Nanobody design against a Roadblock/LC7 domain-containing protein

Target, a Roadblock/LC7 domain-containing protein from Myxococcota: MFAETLKKVVDNVDGGIAAVIMGLDGIPVETYVRQQDRVDINTVAMEFSFILTQVRKAGDSLAVGNLEELVVKAQRLLLICRMISPQYFIAIAITSEGNFGKARFLARLATPSLVANL

Starting nanobody, numbered sequentially along the chain rather than by an antibody scheme: QVQLVETGGGLVQAGGSLRLSCAASGSISSIKIMGWFRQAPGKEREFVATISFTGGRTYYADSVKGRFTISRDNGKNMVYLQMHSLKPEDTAIYYCAAGEYYRFILGRGYDYWGQGTQVTVSS

Predicted complex (target, then binder):
Amino acid sequence: MFAETLKKVVDNVDGGIAAVIMGLDGIPVETYVRQQDRVDINTVAMEFSFILTQVRKAGDSLAVGNLEELVVKAQRLLLICRMISPQYFIAIAITSEGNFGKARFLARLATPSLVANL
Amino acid sequence: QVQLVETGGGLVQAGGSLRLSCAASGSISSIKIMGWFRQAPGKEREFVATISFTGGRTYYADSVKGRFTISRDNGKNMVYLQMHSLKPEDTAIYYCAAGEYYRFILGRGYDYWGQGTQVTVSS
Repeated sequence: MFAETLKKVVDNVDGGIAAVIMGLDGIPVETYVRQQDRVDINTVAMEFSFILTQVRKAGDSLAVGNLEELVVKAQRLLLICRMISPQYFIAIAITSEGNFGKARFLARLATPSLVANL
Repeated sequence: QVQLVETGGGLVQAGGSLRLSCAASGSISSIKIMGWFRQAPGKEREFVATISFTGGRTYYADSVKGRFTISRDNGKNMVYLQMHSLKPEDTAIYYCAAGEYYRFILGRGYDYWGQGTQVTVSS
């Protein structure tokens, strides 16, 4: 279920590298890797699990609602982290030239089915 | 102010088993995650296993999957590493680590560390 969903998200995006469903505790639920030598998605997402908690705390102090998404655009990588529940997120890595908009859209569409199985 | 004490290290034959224990004391109510790392002579410290105190979720390095089990005793502030099918390459100083935040399995973000216990696996 999770693996099938991650595979669909990554494989249907130009430039898709890998994706993971992970708790804010930094422990992966499920990982899919399309491009094995481009990024260690588990390691990257583990680092960002803490950053997500800090962004959420900053957002809480501003009364702007719940954090939904964090995007990191670097020279060679785009990372999309999307909260799927209060305790879990999906992280998707794509190439810097990849279809960022489609990746965000597919992650959003996958959220209901991911939540149902968490 | 958290203090971690490892016990259970020792000399064991290849293929054997050993159980490490880590006792946490002090201001432990804020601890959210505990884990084990190891360092062989001349090598960098590497991740072995971790357990999250929220939900009891566990994660293992590939080199120990299926052979090592991390567990927690809720009532005693104890974390254990049960090691089976030990190999000479498992020889290392094993460190217990603990953190107040769910931030780093990689060893860079753990707030507290034990002194280590030696595990030696002879062939």

All structures and binding effects here were predicted by computer, and experiments might show something different.

1. The first candidate combined T50L and Y59M in the binder's CDR2 with R103F in CDR3. Its predicted engagement of the target waned. The substitutions traded polar groups for hydrophobic ones, but neither this candidate nor the starting design could be placed reliably on the target, so contacts offered no explanation. The starting design remained the reference, the best design so far.

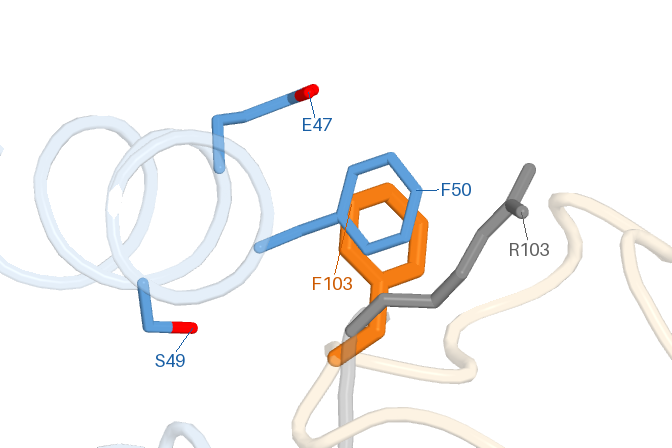
Binder substitution R103F is shown with target residues E47, S49 and F50, with the old side chain in gray, the new one in orange and the target's residues in blue. Here and below, any dashes link polar atoms that lie close in one sampled model; the text follows the consensus of the predictions, so the two can differ.

2. The next candidate carried Y59W in CDR2 with Y102L and R103H in CDR3. Modelling suggested poorer binding to the target. One ring grew, another gave way to an aliphatic chain, and arginine became a shorter, mostly neutral histidine. The binding geometry stayed uncertain, and the reference stood.

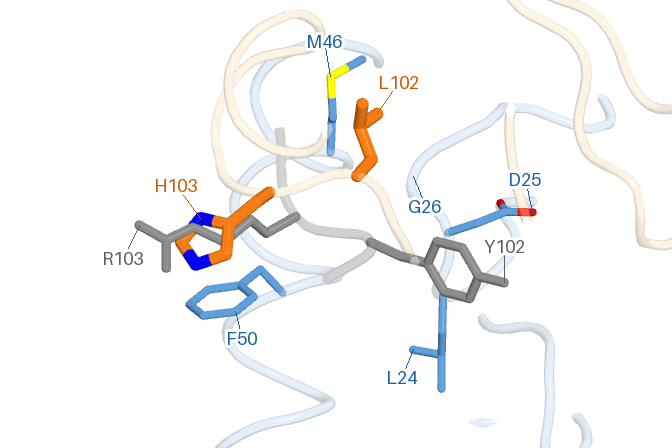
Binder substitutions Y102L and R103H are shown with target residues L24, D25, G26, M46 and F50.

3. For I33P in CDR1 with R103Y and L106P in CDR3, the computed verdict was destabilizing for binding. Proline restricts the backbone and cannot donate a backbone hydrogen bond, so the loops may have been distorted, although there was no trustworthy complex in which to check. The candidate was dropped.

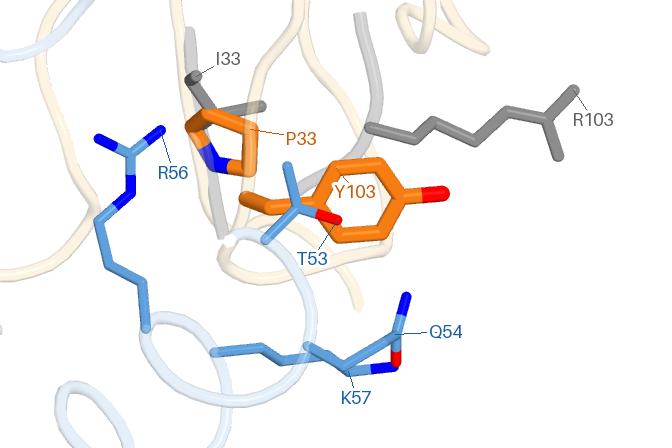
Binder substitutions R103Y and I33P are shown with target residues T53, Q54, R56 and K57, with the old binder superposed on the new pose.

4. Together, T50L in CDR2 and L106V and R108S in CDR3 pushed predicted binding downward. CDR2 lost a hydroxyl, while CDR3 lost bulk and a positive charge. With the placement unresolved, none of this could be tied to a contact, and nothing was kept.

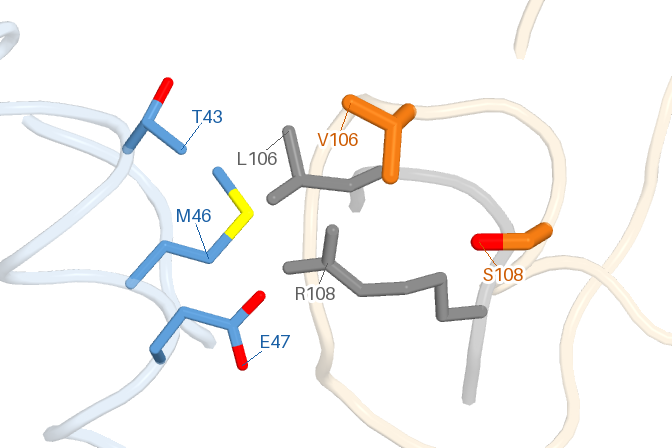
Binder substitutions L106V and R108S are shown with target residues T43, M46 and E47.

5. With T58V in CDR2 and R103L and L106W in CDR3, the binder was expected to bind less tightly. The loops became more hydrophobic, yet the nanobody still found no well-defined seat on the target. The reference stayed as it was.

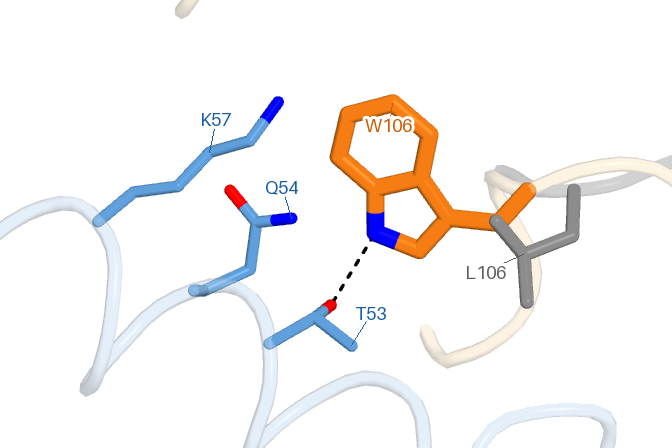
Binder substitution L106W is shown with target residues T53, Q54 and K57, with the old binder superposed on the new pose.

6. For the candidate with R57D in CDR2 and Y102K in CDR3, the predicted strength of binding shrank. It reversed a charge in one loop and added a positive charge to the other. The modelled complex was too uncertain to say which mattered, and both were discarded.

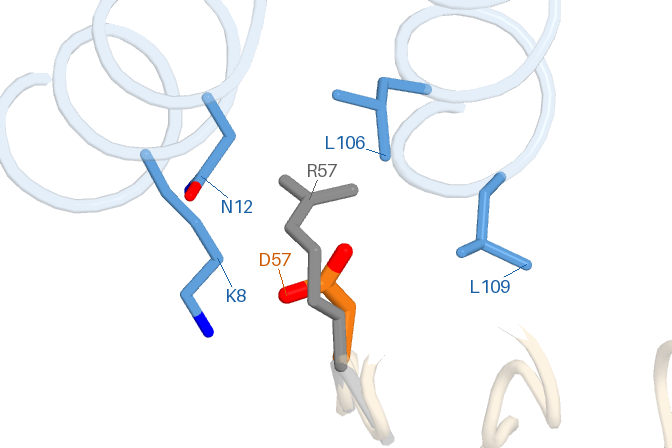
Binder substitution R57D is shown with target residues K8, N12, L106 and L109, with the old binder superposed on the new pose.

7. Next came I33Y in CDR1 with Y102K and R108N in CDR3. Computed engagement of the target weakened. Lysine at binder position 102 had now appeared in two unfavorable candidates, but never alone and never in a dependable structure, so it could not be singled out. The starting design was retained.

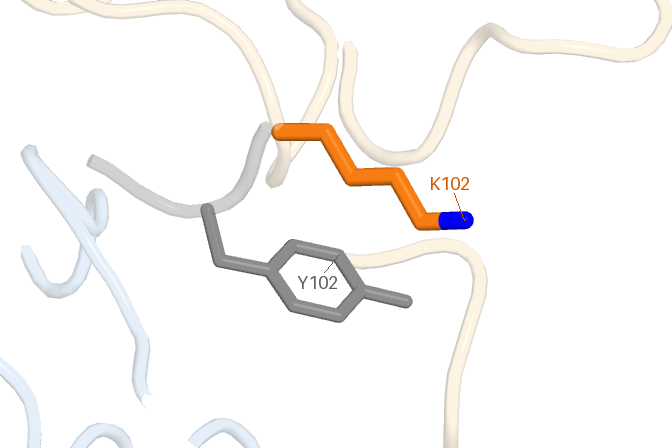
Binder substitution Y102K is shown with the old binder superposed on the new pose, with no target residue close enough to be drawn.

8. Modelling Y59W in CDR2 with Y101L and L106S in CDR3 suggested poorer binding. The candidate enlarged a side chain in CDR2 and trimmed two in CDR3. Its position on the target was again unclear, leaving the decline unexplained and the reference unchanged.

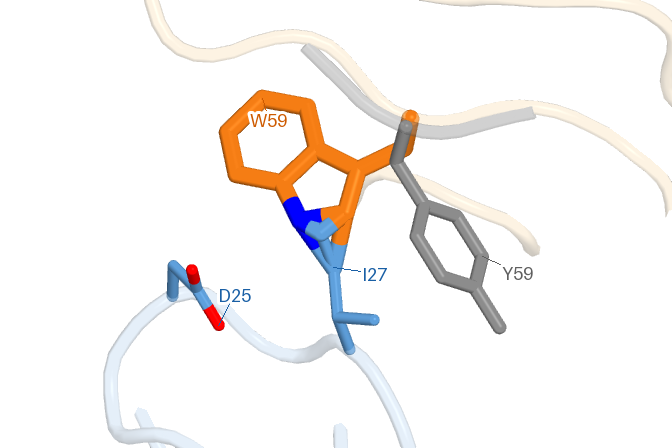
Binder substitution Y59W is shown with target residues D25 and I27, with the old binder superposed on the new pose.

9. For G56D in CDR2 with Y101Q and R108G in CDR3, the computed verdict was stabilizing for binding. The nanobody now settled into an interpretable position, yet none of the new residues touched the target consistently, so their own contacts did not explain the gain. They may have acted indirectly, perhaps through loop shape. All three were carried forward in the new reference.

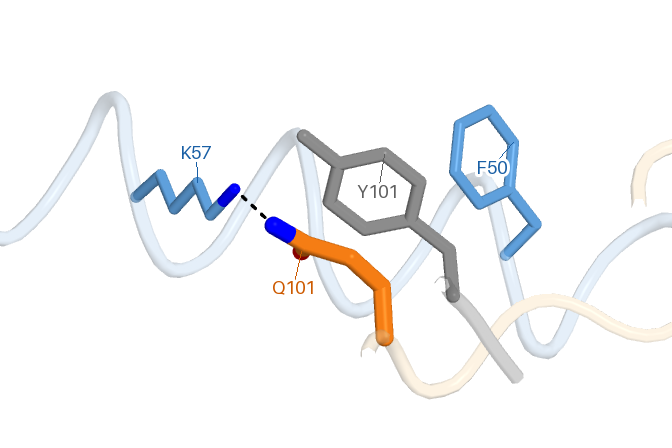
Binder substitution Y101Q is shown with target residues F50 and K57.

10. Three CDR3 substitutions, R103F, F104Y and L106G, pushed predicted binding downward. In the reference, binder R103 had rested against the target's F50, binder F104 against its G26 and M46, and binder L106 against its T43. The candidate could no longer be placed reliably. Altering all these contact residues at once, including removing the leucine side chain entirely, plausibly cost the loop its fit. Candidate 9 remained the reference.

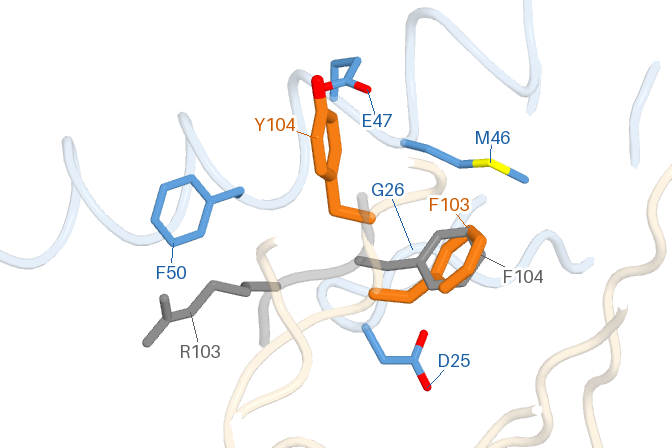
Binder substitutions R103F and F104Y are shown with target residues D25, G26, M46, E47 and F50, with the variant superposed on the earlier design's pose.

11. With I33V in CDR1 and Y102N and G108R in CDR3, the binder was expected to bind far more tightly. Binder V33 lay against target D25 and I27, as the isoleucine had. Binder Y102 had leaned on target L24, D25 and T53, whereas the smaller N102 sat against G26 and I27, hydrogen-bonded to the G26 backbone and formed a backbone-to-backbone bond with D25. At binder position 108, where glycine had made no lasting contact, the restored arginine formed a salt bridge with target E47.

The binder's Q101, though unchanged, now also lay against target D25 and hydrogen-bonded to the backbones of L24 and S49. CDR3 seemed to have found a closer fit, with small amides satisfying exposed backbone groups and arginine complementing an acidic helix residue. No single substitution could take the credit, and this candidate became the reference.

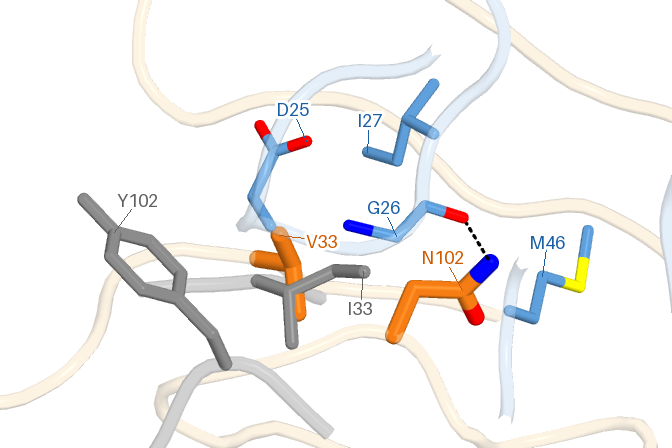
Binder substitutions Y102N and I33V are shown with target residues D25, G26, I27 and M46, with the old binder superposed on the new pose.

12. For the candidate with T54K in CDR2 and F104I in CDR3, the predicted strength of binding grew. Binder position 54 had no persistent target contact before or after. Binder F104 no longer made one in the current reference either, but I104 nestled against target M46. A compact hydrophobic side chain may suit that methionine better than a broad ring, although an indirect effect of the lysine could not be excluded. Both substitutions entered the reference.

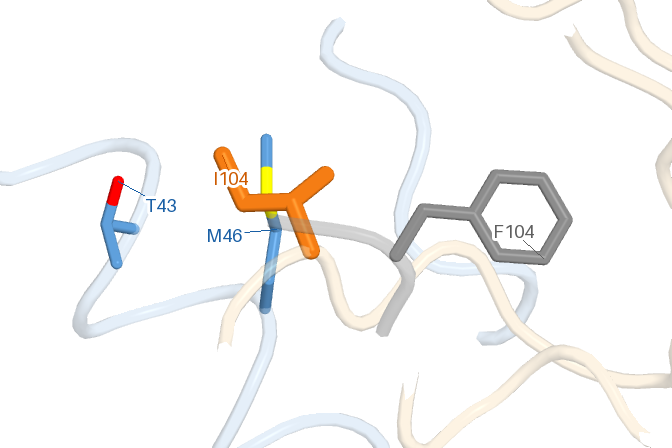
Binder substitution F104I is shown with target residues T43 and M46.

13. The following candidate combined I51Y in CDR2 with N102V and I104T in CDR3. Predicted engagement of the target fell sharply. In the reference, binder I51 had only grazed target I27, N102 had hydrogen-bonded to the backbones of D25 and G26, and I104 had covered M46. The candidate had no dependable binding position. Valine has no side-chain hydrogen-bonding group and threonine offers less hydrophobic surface than isoleucine, so either could have contributed, as could the bulky tyrosine. Candidate 12 remained the reference.

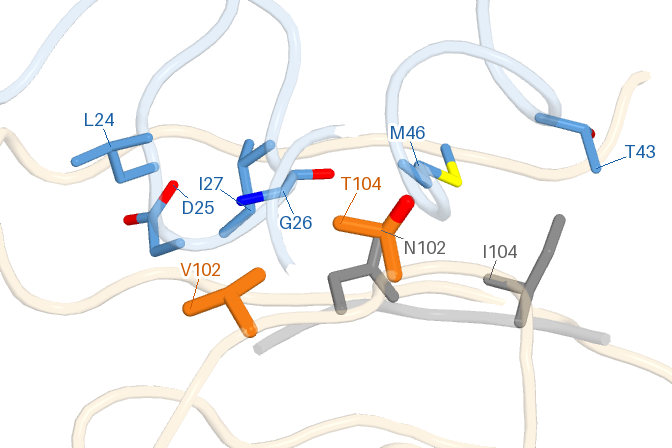
Binder substitutions N102V and I104T are shown with target residues L24, D25, G26, I27, T43 and M46, with the variant superposed on the earlier design's pose.

14. Modelling Q101H, N102Q and R108K, all in CDR3, suggested far poorer binding. Binder Q101 had hydrogen-bonded to target L24 and S49 while touching D25 and F50, and histidine kept only the F50 contact. Binder Q102 still touched target G26 but lost the asparagine's hydrogen bonds to the target loop. Binder K108 did not reproduce the salt bridge with target E47, and the binder's I105 lost contact with T43 and E47. These chemically conservative substitutions were all rejected, and the result suggested that reach and geometry mattered as well as polarity and charge.

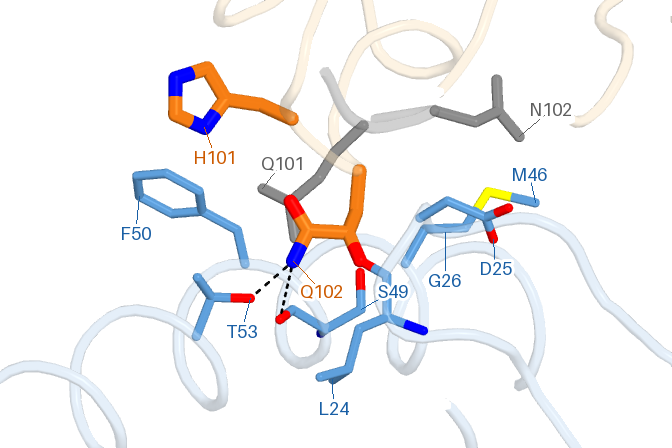
Binder substitutions Q101H and N102Q are shown with target residues L24, D25, G26, M46, S49, F50 and T53.

15. For T58S in CDR2 with R103Y and I104D in CDR3, the computed verdict was strongly destabilizing for binding. Binder position 58 just brushed target I27 in both forms. Binder R103 had formed a salt bridge with target E47 and lain against F50, whereas the tyrosine merely skimmed M46. Binder D104 still touched M46 but brought a negative charge close to E47, so attraction had probably given way to repulsion.

Elsewhere, binder I105 gained contact with target M46, but binder V33 lost I27, Y59 lost M46, and Q101 lost its bond to the L24 backbone. The reference was unchanged.

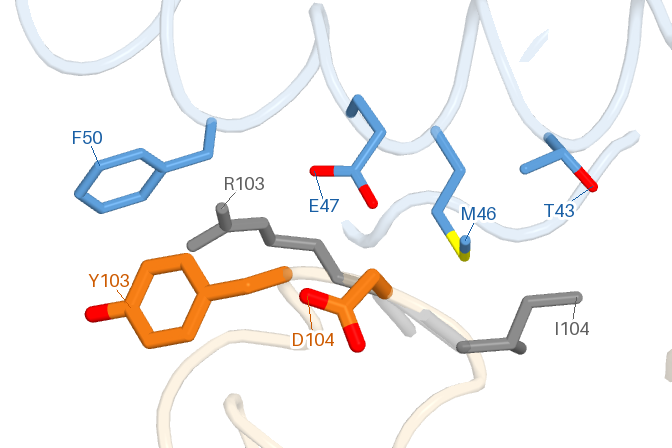
Binder substitutions R103Y and I104D are shown with target residues T43, M46, E47 and F50.

The best design overall was candidate 12, which had a confidently modelled interface and was predicted to bind far better than the start. It carried I33V, T54K, G56D, Y101Q, Y102N and F104I, with the original arginine back at position 108.

Final sequence: QVQLVETGGGLVQAGGSLRLSCAASGSISSIKVMGWFRQAPGKEREFVATISFKGDRTYYADSVKGRFTISRDNGKNMVYLQMHSLKPEDTAIYYCAAGEQNRIILGRGYDYWGQGTQVTVSS

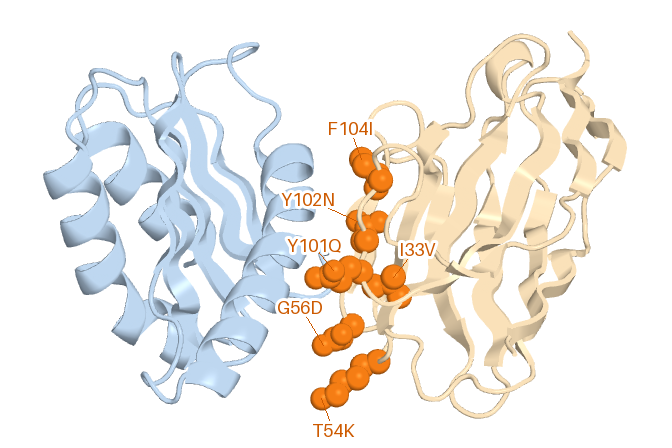
The whole final complex is shown with the target in pale blue, the binder in pale orange and the side chains that differ from the start as orange spheres.

For this target, the predictions favored a binder that gripped both the loop from L24 to P28 and the helical face from N42 to F50. In CDR3, they favored amides of the right length: glutamine at 101 to bond with target L24 and S49, and asparagine at 102 to meet the backbone of D25 and G26. Arginines at binder positions 103 and 108 paired with target E47, the former also lying against F50. Hydrophobic isoleucines at 104 and 105 covered target M46, T43 and E47.

The other loops completed the modelled interface. Binder V33 and T50 supplied compact side chains against target I27, with V33 also touching D25. Binder R57 formed a salt bridge with target D25 and hydrogen-bonded to the I27 backbone and Y88, while the ring of binder Y59 lay against P28, N42 and M46 and its hydrogen bond reached N42.

The predictions disfavored a negative charge near target E47, replacement of the arginines facing it, polar side chains at binder position 104, and swaps that disturbed the amides at 101 and 102, even conservative ones. Because every candidate changed several residues together, these preferences were inferred from combinations rather than established one position at a time.